A tyrosine in the loop between a helix and a strand was the landmark of this site on the DUF4258 domain-containing protein from an unclassified Fibrobacter. The site also took in that helix and strand, a second strand, another loop and the N-terminal methionine.

The target sequence, possibly one domain of the protein: MNITDHAADQMKKRGFTAEMLGKLVKGRYWLKLSPQRKDRYLITGFVDGKWWTVVTEKDLYTMVTVRRAHASEIEGD

The starting binder, a nanobody (VHH): QVQLQESGGGLVQAGGSLRLSCAASGTIDSIFLMGWYRQAPGKERELVAGITSFDDTFYADSVKSRFTISRDNAKNTVYLQMNSLKPEDTAVYYCAAFVNLRGVRRYWGQGTQVTVSS

Computed backbone of the complex, before any changes:
């Protein structure tokens, strides 16, 4: 996965590791187009007791940031 | 290593339909997401549709309701049913597989040309 400098900083700041990304995509996750930015995708999953959202560019491969999930992102369709 | 083989491209008139197939081989147990991208001349490669390892699907807005992604029972072949095709759908279509094996990696197929004539 391509990790932007900003995404790497947010991973360090928030304690989200490459191992946690692996757990996220192995578990139950949701993938949605961002309702705020049509050039972004949101990958949301439950890792180590918390909900996380990985934000990617529209290529699904470049991580722009990672953060705790918003309540609306946890709702599965 | 994962290998992807696309098929089903061709020339079709506007309003017509095509079905693309992508067969995955190699270390396919590590695939967690498969999808279709497309690239028209002079444009960037863009995501068209994807299917998760849980069979959840998602689509680019430009193709919603016209395209359907699906997977066979063995989960190693994905399909893209393309209906109501428009000239702006003309592109090389690429299959992609996302693999979690010591990091997230994306593998590409060779691409298949879809041409929609007016």
């Amino acid at each position: 996965m391509n990790i932007t400098d900003h995404a790497a900083d947010q991973m360090k700041k928030r304690g989200f590791t490459a191992e946690m990304l692996g757990k996220l995509v192995k578990g139950r996750y949701w993938l949605k187009l961002s309702p705020q930015r049509k050039d972004r995708y949101l990958i949301t999953g439950f890792v180590d007791g918390k909900w996380w959202t990985v934000v990617t560019e529209k290529d699904l491969y470049t991580m722009v940031t990672v953060r705790r999930a918003h309540a609306s992102e946890i709702e599965g369709d | 290593q994962v290998q992807l083989q696309e098929s089903g491209g061709g020339l079709v008139q506007a309003g017509g339909s095509l079905r693309l197939s992508c067969a995955a081989s190699g270390t396919i147990d590590s695939i967690f997401l498969m999808g279709w991208y497309r690239q028209a001349p002079g444009k960037e490669r863009e995501l068209v549709a994807g299917i998760t390892s849980f069979d959840d699907t998602f689509y680019a807005d430009s193709v919603k309701s016209r395209f359907t992604i699906s997977r066979d029972n063995a989960k190693n072949t994905v399909y893209l049913q393309m209906n109501s095709l428009k000239p702006e759908d003309t592109a090389v279509y690429y299959c992609a597989a996302f693999v979690n094996l010591r990091g997230v990696r994306r593998y590409w197929g060779q691409g298949t040309q879809v041409t929609v004539s007016s």

All structures and binding outcomes here were estimated by computation, and none was measured. Residues are numbered sequentially along each chain, not by an antibody scheme. Each round made one or more swaps in the template, the best binder up to that point.

## Round 1: R106F

R106F was predicted to impair binding severely. In the template, Arg106 of CDR3 hydrogen-bonded to the backbone of target Asp59 and lay against target Tyr61. A phenylalanine side chain cannot donate that bond, which may explain the loss, but the variant could not be placed reliably on the target. Arginine stayed.

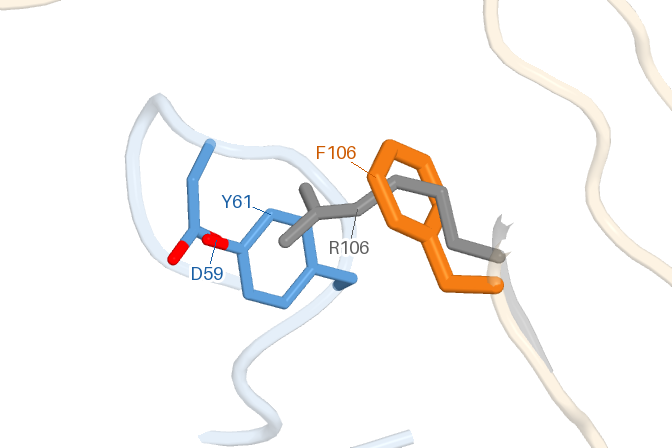
R106F beside target Asp59 and Tyr61, with the old side chain gray, the new one orange and target residues blue. Each close-up shows one of several predicted models, with close polar atoms joined by dashes; the text goes by what most predictions agree on, which may be fewer bonds.

## Round 2: F32L+N100T

Predicted affinity decreased sharply with F32L+N100T, and the pair was dropped. Phe32 in CDR1 had touched target Val25 and Tyr29, bonding to the latter through its backbone. Asn100 in CDR3 had also touched Val25 and bonded to the backbone of target Gly22. No dependable bound structure emerged, and neither swap could be singled out.

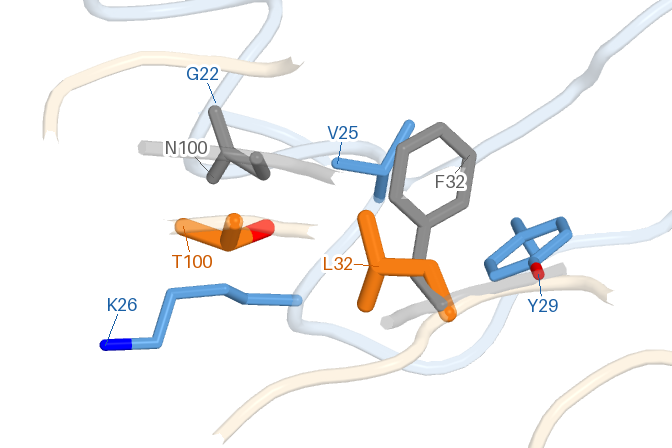
F32L+N100T, laid onto the template's pose, near target Gly22, Val25, Lys26 and Tyr29.

## Round 3: F54Q+F98Y

The F54Q+F98Y variant was predicted to bind worse and was set aside. Phe54 in CDR2 had covered target Gly27, Arg28 and Tyr29, whereas glutamine rested only on Tyr29 and bonded to the Gly27 backbone. In CDR3, Tyr98 preserved phenylalanine's contacts with target Leu60 and Tyr61 and added a bond to the Asp59 backbone. Polar groups must shed water to enter an interface, and the new bonds perhaps did not repay that cost.

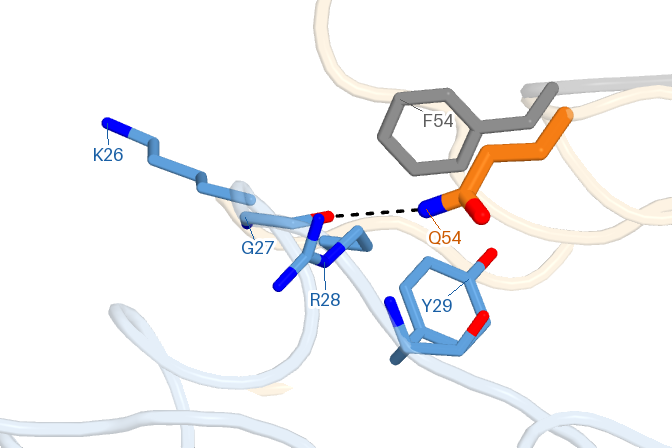
F54Q beside target Lys26, Gly27, Arg28 and Tyr29.

## Round 4: N100V+V104I

N100V+V104I was predicted to boost binding, and the variant became the template. Binder position 100 gave up target Gly22 and Val25 to lean on Lys26. Nearby in CDR3, Ile104 retained valine's backbone bonds to target Met1 and Tyr61 and its packing against Met1 and Leu21, while also reaching Val25. Fuller nonpolar coverage of the helix plausibly helped, though the credit belonged to the pair.

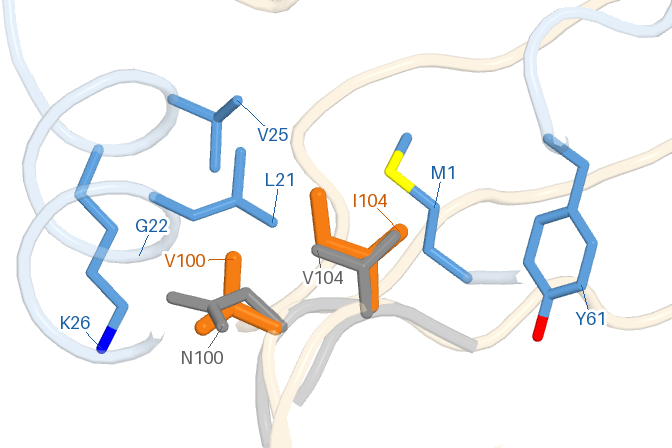
N100V+V104I among target Met1, Leu21, Gly22, Val25, Lys26 and Tyr61.

## Round 5: F58V

With F58V, predicted affinity increased, and the swap was carried forward. Phe58 in CDR2 had contacted target Leu31, Tyr41 and Leu60; valine held the first two and exchanged Leu60 for Lys32. Binder Leu33 now reached Leu60, and binder Asp56 gained a hydrogen bond to the Leu31 backbone. The smaller side chain seemed to let CDR2 settle against the target strand.

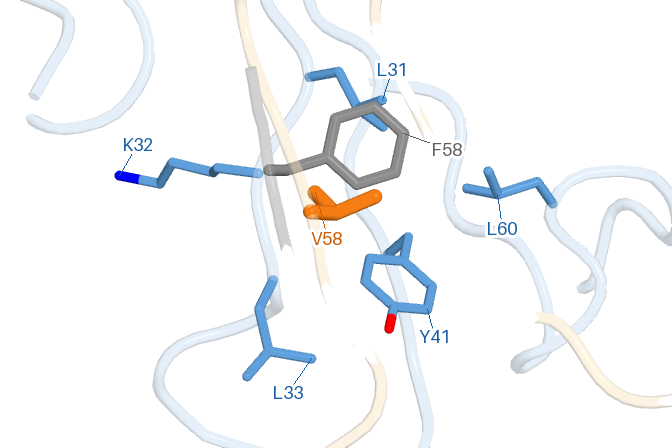
F58V with target Leu31, Lys32, Leu33, Tyr41 and Leu60.

## Round 6: L33I+T52S

L33I+T52S was predicted to improve binding, and both swaps entered the template. Binder position 33 shifted from target Leu60 to Leu31, while Ser52 touched target Tyr29 and Leu31 as threonine had. Binder Ser53 and Arg106 gained backbone bonds to target Tyr29 and Tyr61, respectively, and binder Asp56 settled onto Leu31, although framework Tyr37 lost its packing against target Asp59. Such scattered changes suggested a better overall seating.

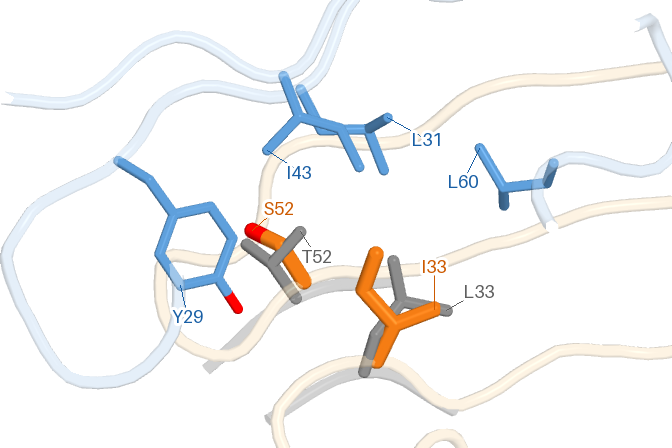
L33I+T52S near target Tyr29, Leu31, Ile43 and Leu60.

## Round 7: I33M+S52D

I33M+S52D was predicted to diminish binding greatly and was discarded. Methionine still met target Leu31, but Asp52 lost that contact and touched only target Tyr29. Binder Ser53 lost its bond to Tyr29, and binder Asp56 let go of Leu31 altogether. A carboxylate beside a nonpolar surface may have displaced CDR2, though methionine could have contributed.

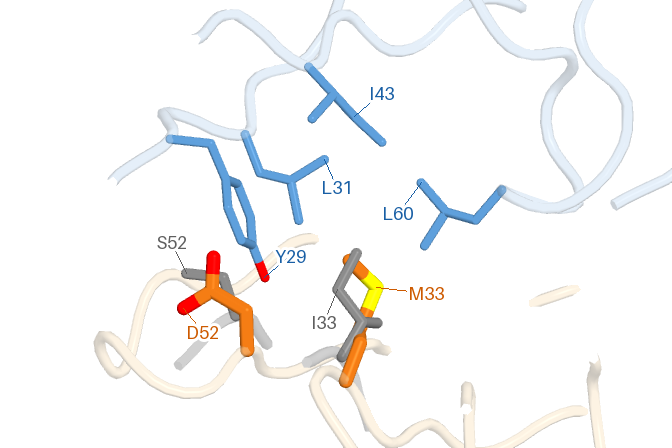
I33M+S52D near target Tyr29, Leu31, Ile43 and Leu60.

## Round 8: V100P+I104V

Predicted affinity was essentially unchanged by V100P+I104V, so the template stood. Proline rested on target Val25 and Lys26, as binder Val100 did by then. Val104 kept its backbone bonds but fell short of target Leu21, and binder Arg106 lost its bond to target Asp59. New contacts, including binder Phe32 with target Ile43, may have compensated.

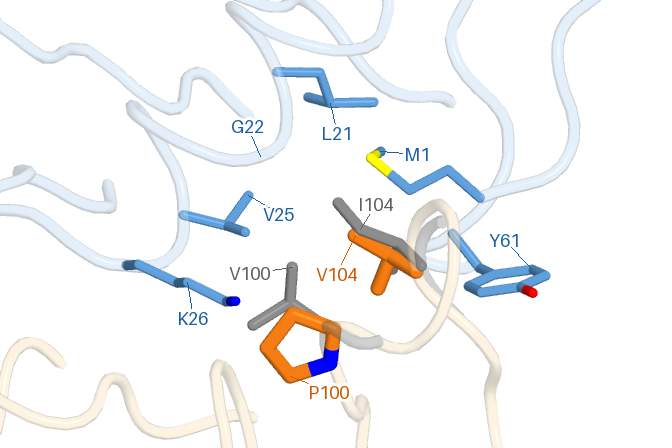
V100P+I104V among target Met1, Leu21, Val25, Lys26 and Tyr61.

## Round 9: S52F+Y59I

The S52F+Y59I variant was predicted to bind far worse and was not kept. Phe52 added target Trp30 to serine's contacts, but binder Ser53 and Asp56 lost their bonds to target Tyr29 and Leu31, and binder Phe54 left Tyr29. Binder Tyr59 had only grazed target Tyr41, and isoleucine made no lasting contact. Crowding at position 52 was therefore the likelier cause.

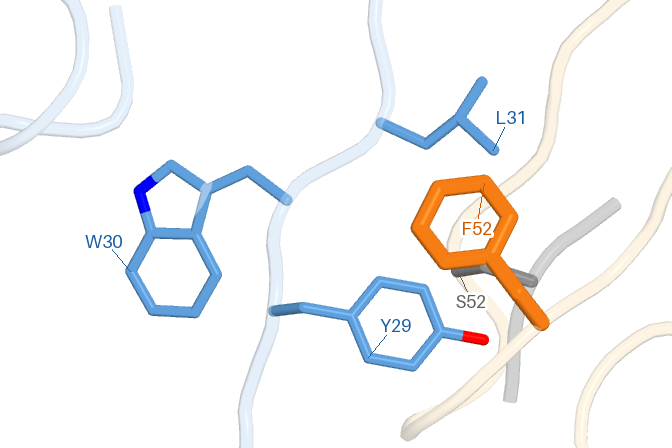
S52F against target Tyr29, Trp30 and Leu31.

## Round 10: R105T

R105T left predicted binding about the same and was not adopted. Arginine and threonine alike only brushed target Met1 and Tyr61, suggesting that this CDR3 side chain contributed little despite lying between two well-engaged residues.

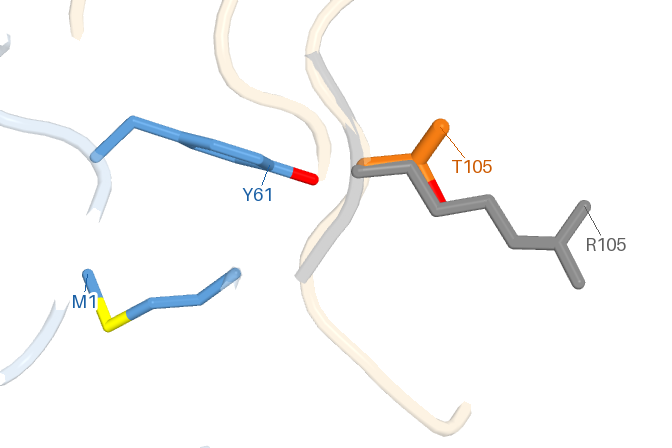
R105T near target Met1 and Tyr61.

## Round 11: F54G+V99T

F54G+V99T had little effect on predicted affinity, and the template was retained. Glycine abandoned the ring's contacts with target Gly27, Arg28 and Tyr29, while binder position 99 had no stable contact before or after. Binder Ser53 gained a bond to Tyr29 and Val100 reached target Gly22, while Arg106 lost its bond to target Asp59. For all its contacts, Phe54 appeared dispensable.

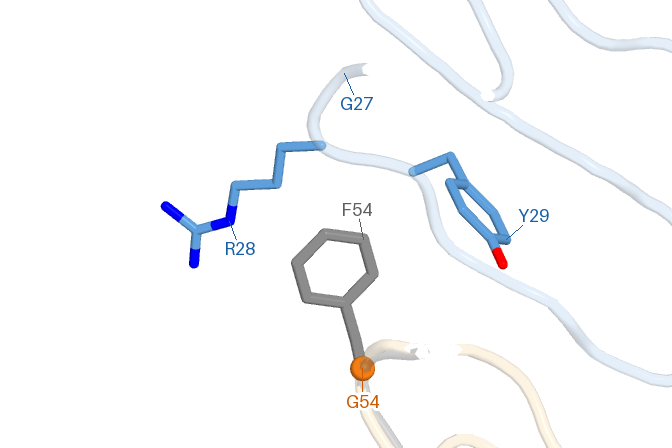
F54G beside target Gly27, Arg28 and Tyr29.

## Round 12: F32G+D56N

F32G+D56N was predicted to impair binding and was rejected. Gly32 scarcely reached target Val25 and Tyr29 and lacked Phe32's backbone bond, and binder Val100 also slipped off Val25. Asn56 preserved aspartate's hold on target Leu31 and added Trp30. The missing ring thus seemed the more probable cause.

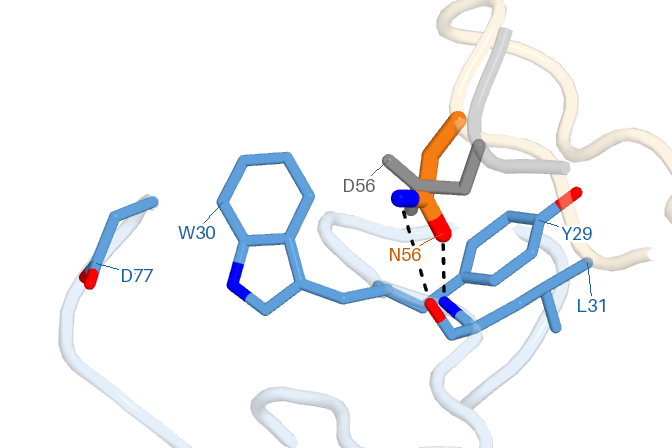
D56N with target Tyr29, Trp30, Leu31 and Asp77.

## Round 13: R105G

Predicted affinity held steady with R105G, and the template stayed as it was. Glycine, like arginine, lay at the fringe of target Met1 and Tyr61. Binder Arg106 lost its bond to target Asp59 without evident cost, so that bond alone probably did not account for round 1.

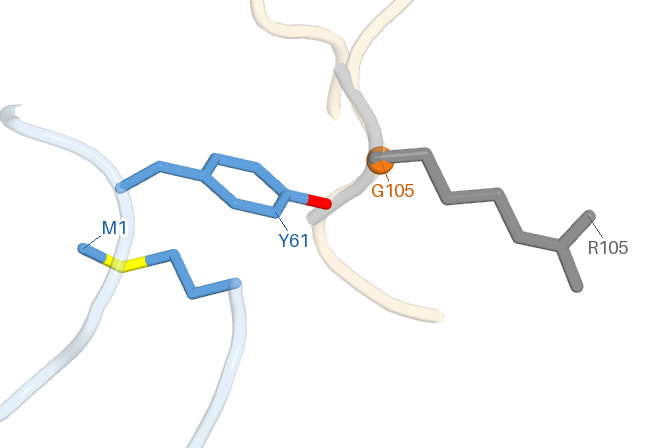
R105G near target Met1 and Tyr61.

## Round 14: S52P+I104N

With S52P+I104N, predicted affinity decreased steeply, and neither swap was kept. Asn104 lost isoleucine's contacts with target Leu21 and Val25 and its backbone pairing with Met1, as might be expected of a polar amide on a greasy patch. Pro52 still touched target Tyr29 and Leu31, but binder Asp56 came away from Leu31, and binder Arg106 lost its backbone bond to target Tyr61. Either swap could have done the damage.

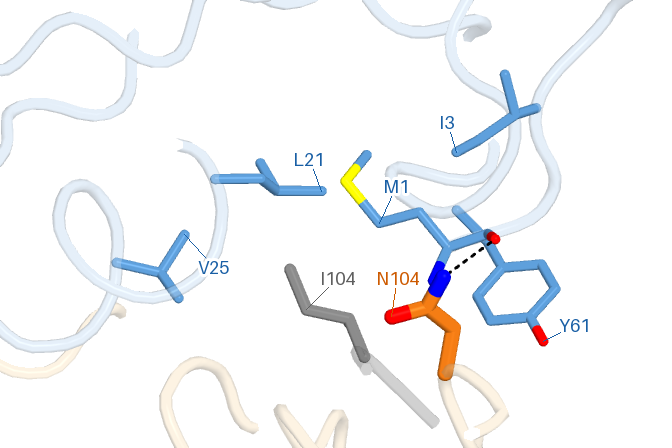
I104N among target Met1, Ile3, Leu21, Val25 and Tyr61.

## Round 15: S53A+R105K

The S53A+R105K variant was predicted to bind about as well as the template and did not replace it. Binder position 53 bonded to target Tyr29 through its backbone, which alanine could do equally well. Lys105 remained as peripheral to target Met1 and Tyr61 as arginine had been.

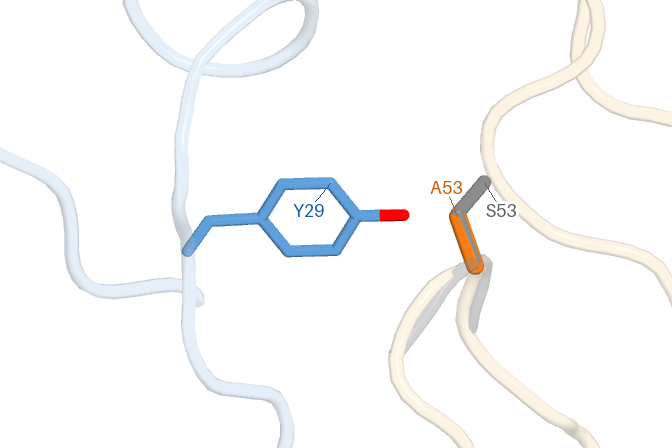
S53A beside target Tyr29.

## Round 16: V58W+I104L

V58W+I104L was predicted to diminish binding drastically and was dropped. Val58 had fitted against target Leu31, Lys32 and Tyr41, and Ile104 against target Met1, Leu21 and Val25. The variant's placement was too uncertain for contacts to explain the result. Tryptophan's bulk was a reasonable suspect after round 5, but leucine's different branching could also have mattered.

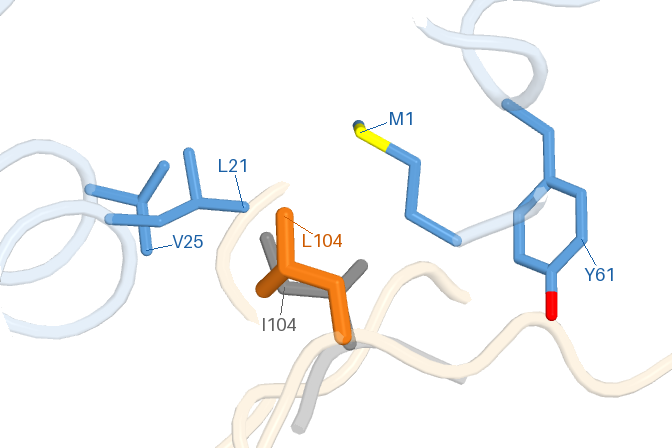
I104L among target Met1, Leu21, Val25 and Tyr61.

## Round 17: V58A+F98G

Predicted affinity decreased with V58A+F98G, leaving the template in place. Ala58 touched target Tyr41 and Leu60 but no longer Leu31 or Lys32, and Gly98 forfeited the ring's packing against target Leu60 and Tyr61. Binder Leu47, Ser52 and Ser53 also lost interactions. Both swaps removed nonpolar surface, and both may have loosened the fit.

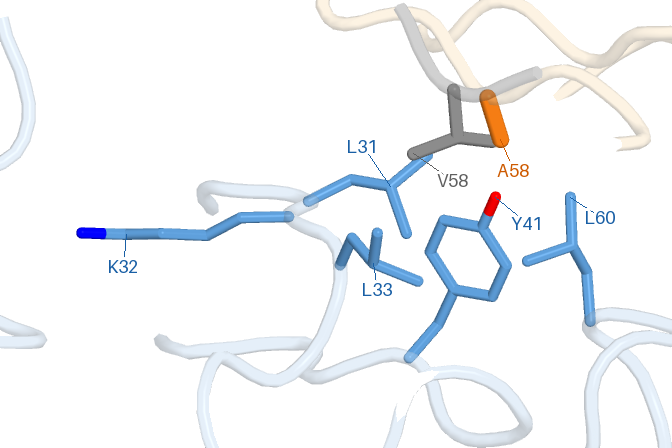
V58A with target Leu31, Lys32, Leu33, Tyr41 and Leu60.

## Round 18: F54G+F98I

F54G+F98I was predicted to bind worse and was set aside. Gly54 again left the target loop, while Ile98 still met target Leu60 and Tyr61. Binder Val100 lost target Val25 and Arg106 its bond to target Asp59; gains included a salt bridge from binder Asp29 to target Lys26. Because F54G had been tolerated in round 11, suspicion fell on F98I, whose branched chain may have fitted less well than a flat ring.

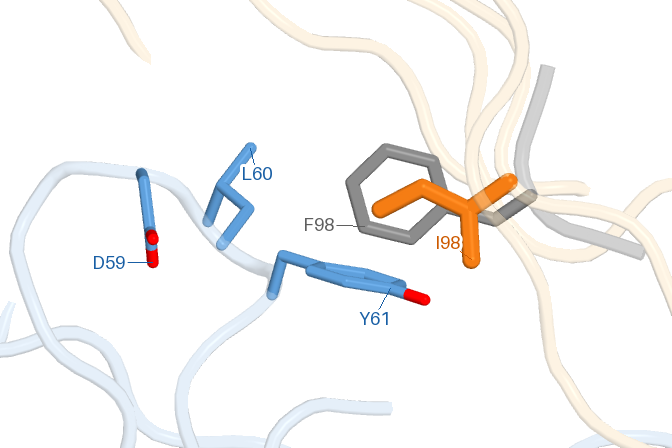
F98I beside target Asp59, Leu60 and Tyr61.

## Round 19: D56W+V58I

D56W+V58I was predicted to impair binding heavily and was discarded. Trp56 reached target Trp30 and Gly76 but surrendered aspartate's packing and hydrogen bond at target Leu31. Ile58 kept valine's contacts and added target Leu60. Losing the tie to the strand was the more obvious liability, though extra bulk at position 58 could not be excluded.

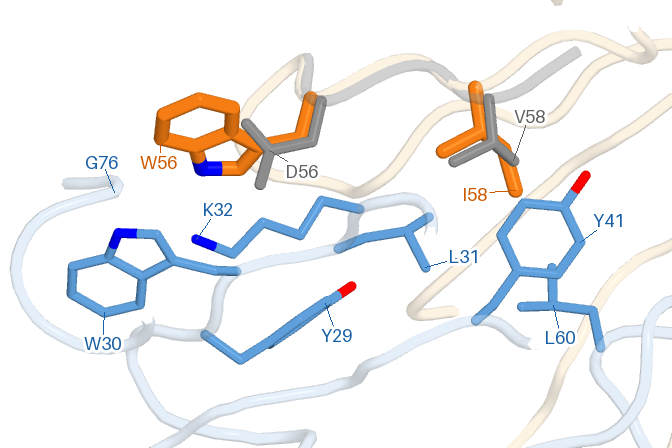
D56W+V58I near target Trp30, Leu31, Lys32, Tyr41, Leu60 and Gly76.

## What the predictions favored

The best design was the template from round 6, carrying L33I+T52S+F58V+N100V+V104I, and it was predicted to bind far better than the starting nanobody, with a confidently modelled interface.

Its sequence: QVQLQESGGGLVQAGGSLRLSCAASGTIDSIFIMGWYRQAPGKERELVAGISSFDDTVYADSVKSRFTISRDNAKNTVYLQMNSLKPEDTAVYYCAAFVVLRGIRRYWGQGTQVTVSS

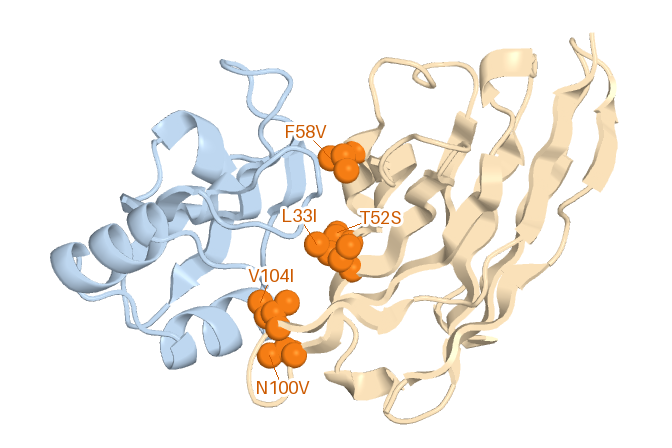
The whole final complex, with the target pale blue, the binder pale orange and side chains that differ from the start as orange spheres.

Along target Tyr29 and Leu31, the predictions favored a compact, closely seated CDR2. That meant serine at binder position 52, accompanied by isoleucine at 33 in CDR1, a backbone bond from 53, and a short polar side chain at 56 able to bond to the Leu31 backbone. Valine at 58 was the only improvement isolated as a single swap.

Elsewhere they favored nonpolar packing: binder Phe32 over target Val25 and Tyr29, binder Phe98 against target Leu60 and Tyr61, valine or proline at binder position 100 on the helix, and a beta-branched hydrophobic residue at 104, its backbone paired with target Met1. Binder Arg106 was best retained beside Tyr61. Framework Tyr37 and Leu47 also contacted the target but were never varied, while the binder's side chains at 53, 99 and 105, and even the ring at 54, appeared to matter little.

The predictions disfavored phenylalanine at binder position 106. With less certainty, because those swaps came in pairs, they also argued against aspartate, phenylalanine or proline at 52, tryptophan at 56 or 58, asparagine or leucine at 104, and replacing the phenylalanine at 32 or 98.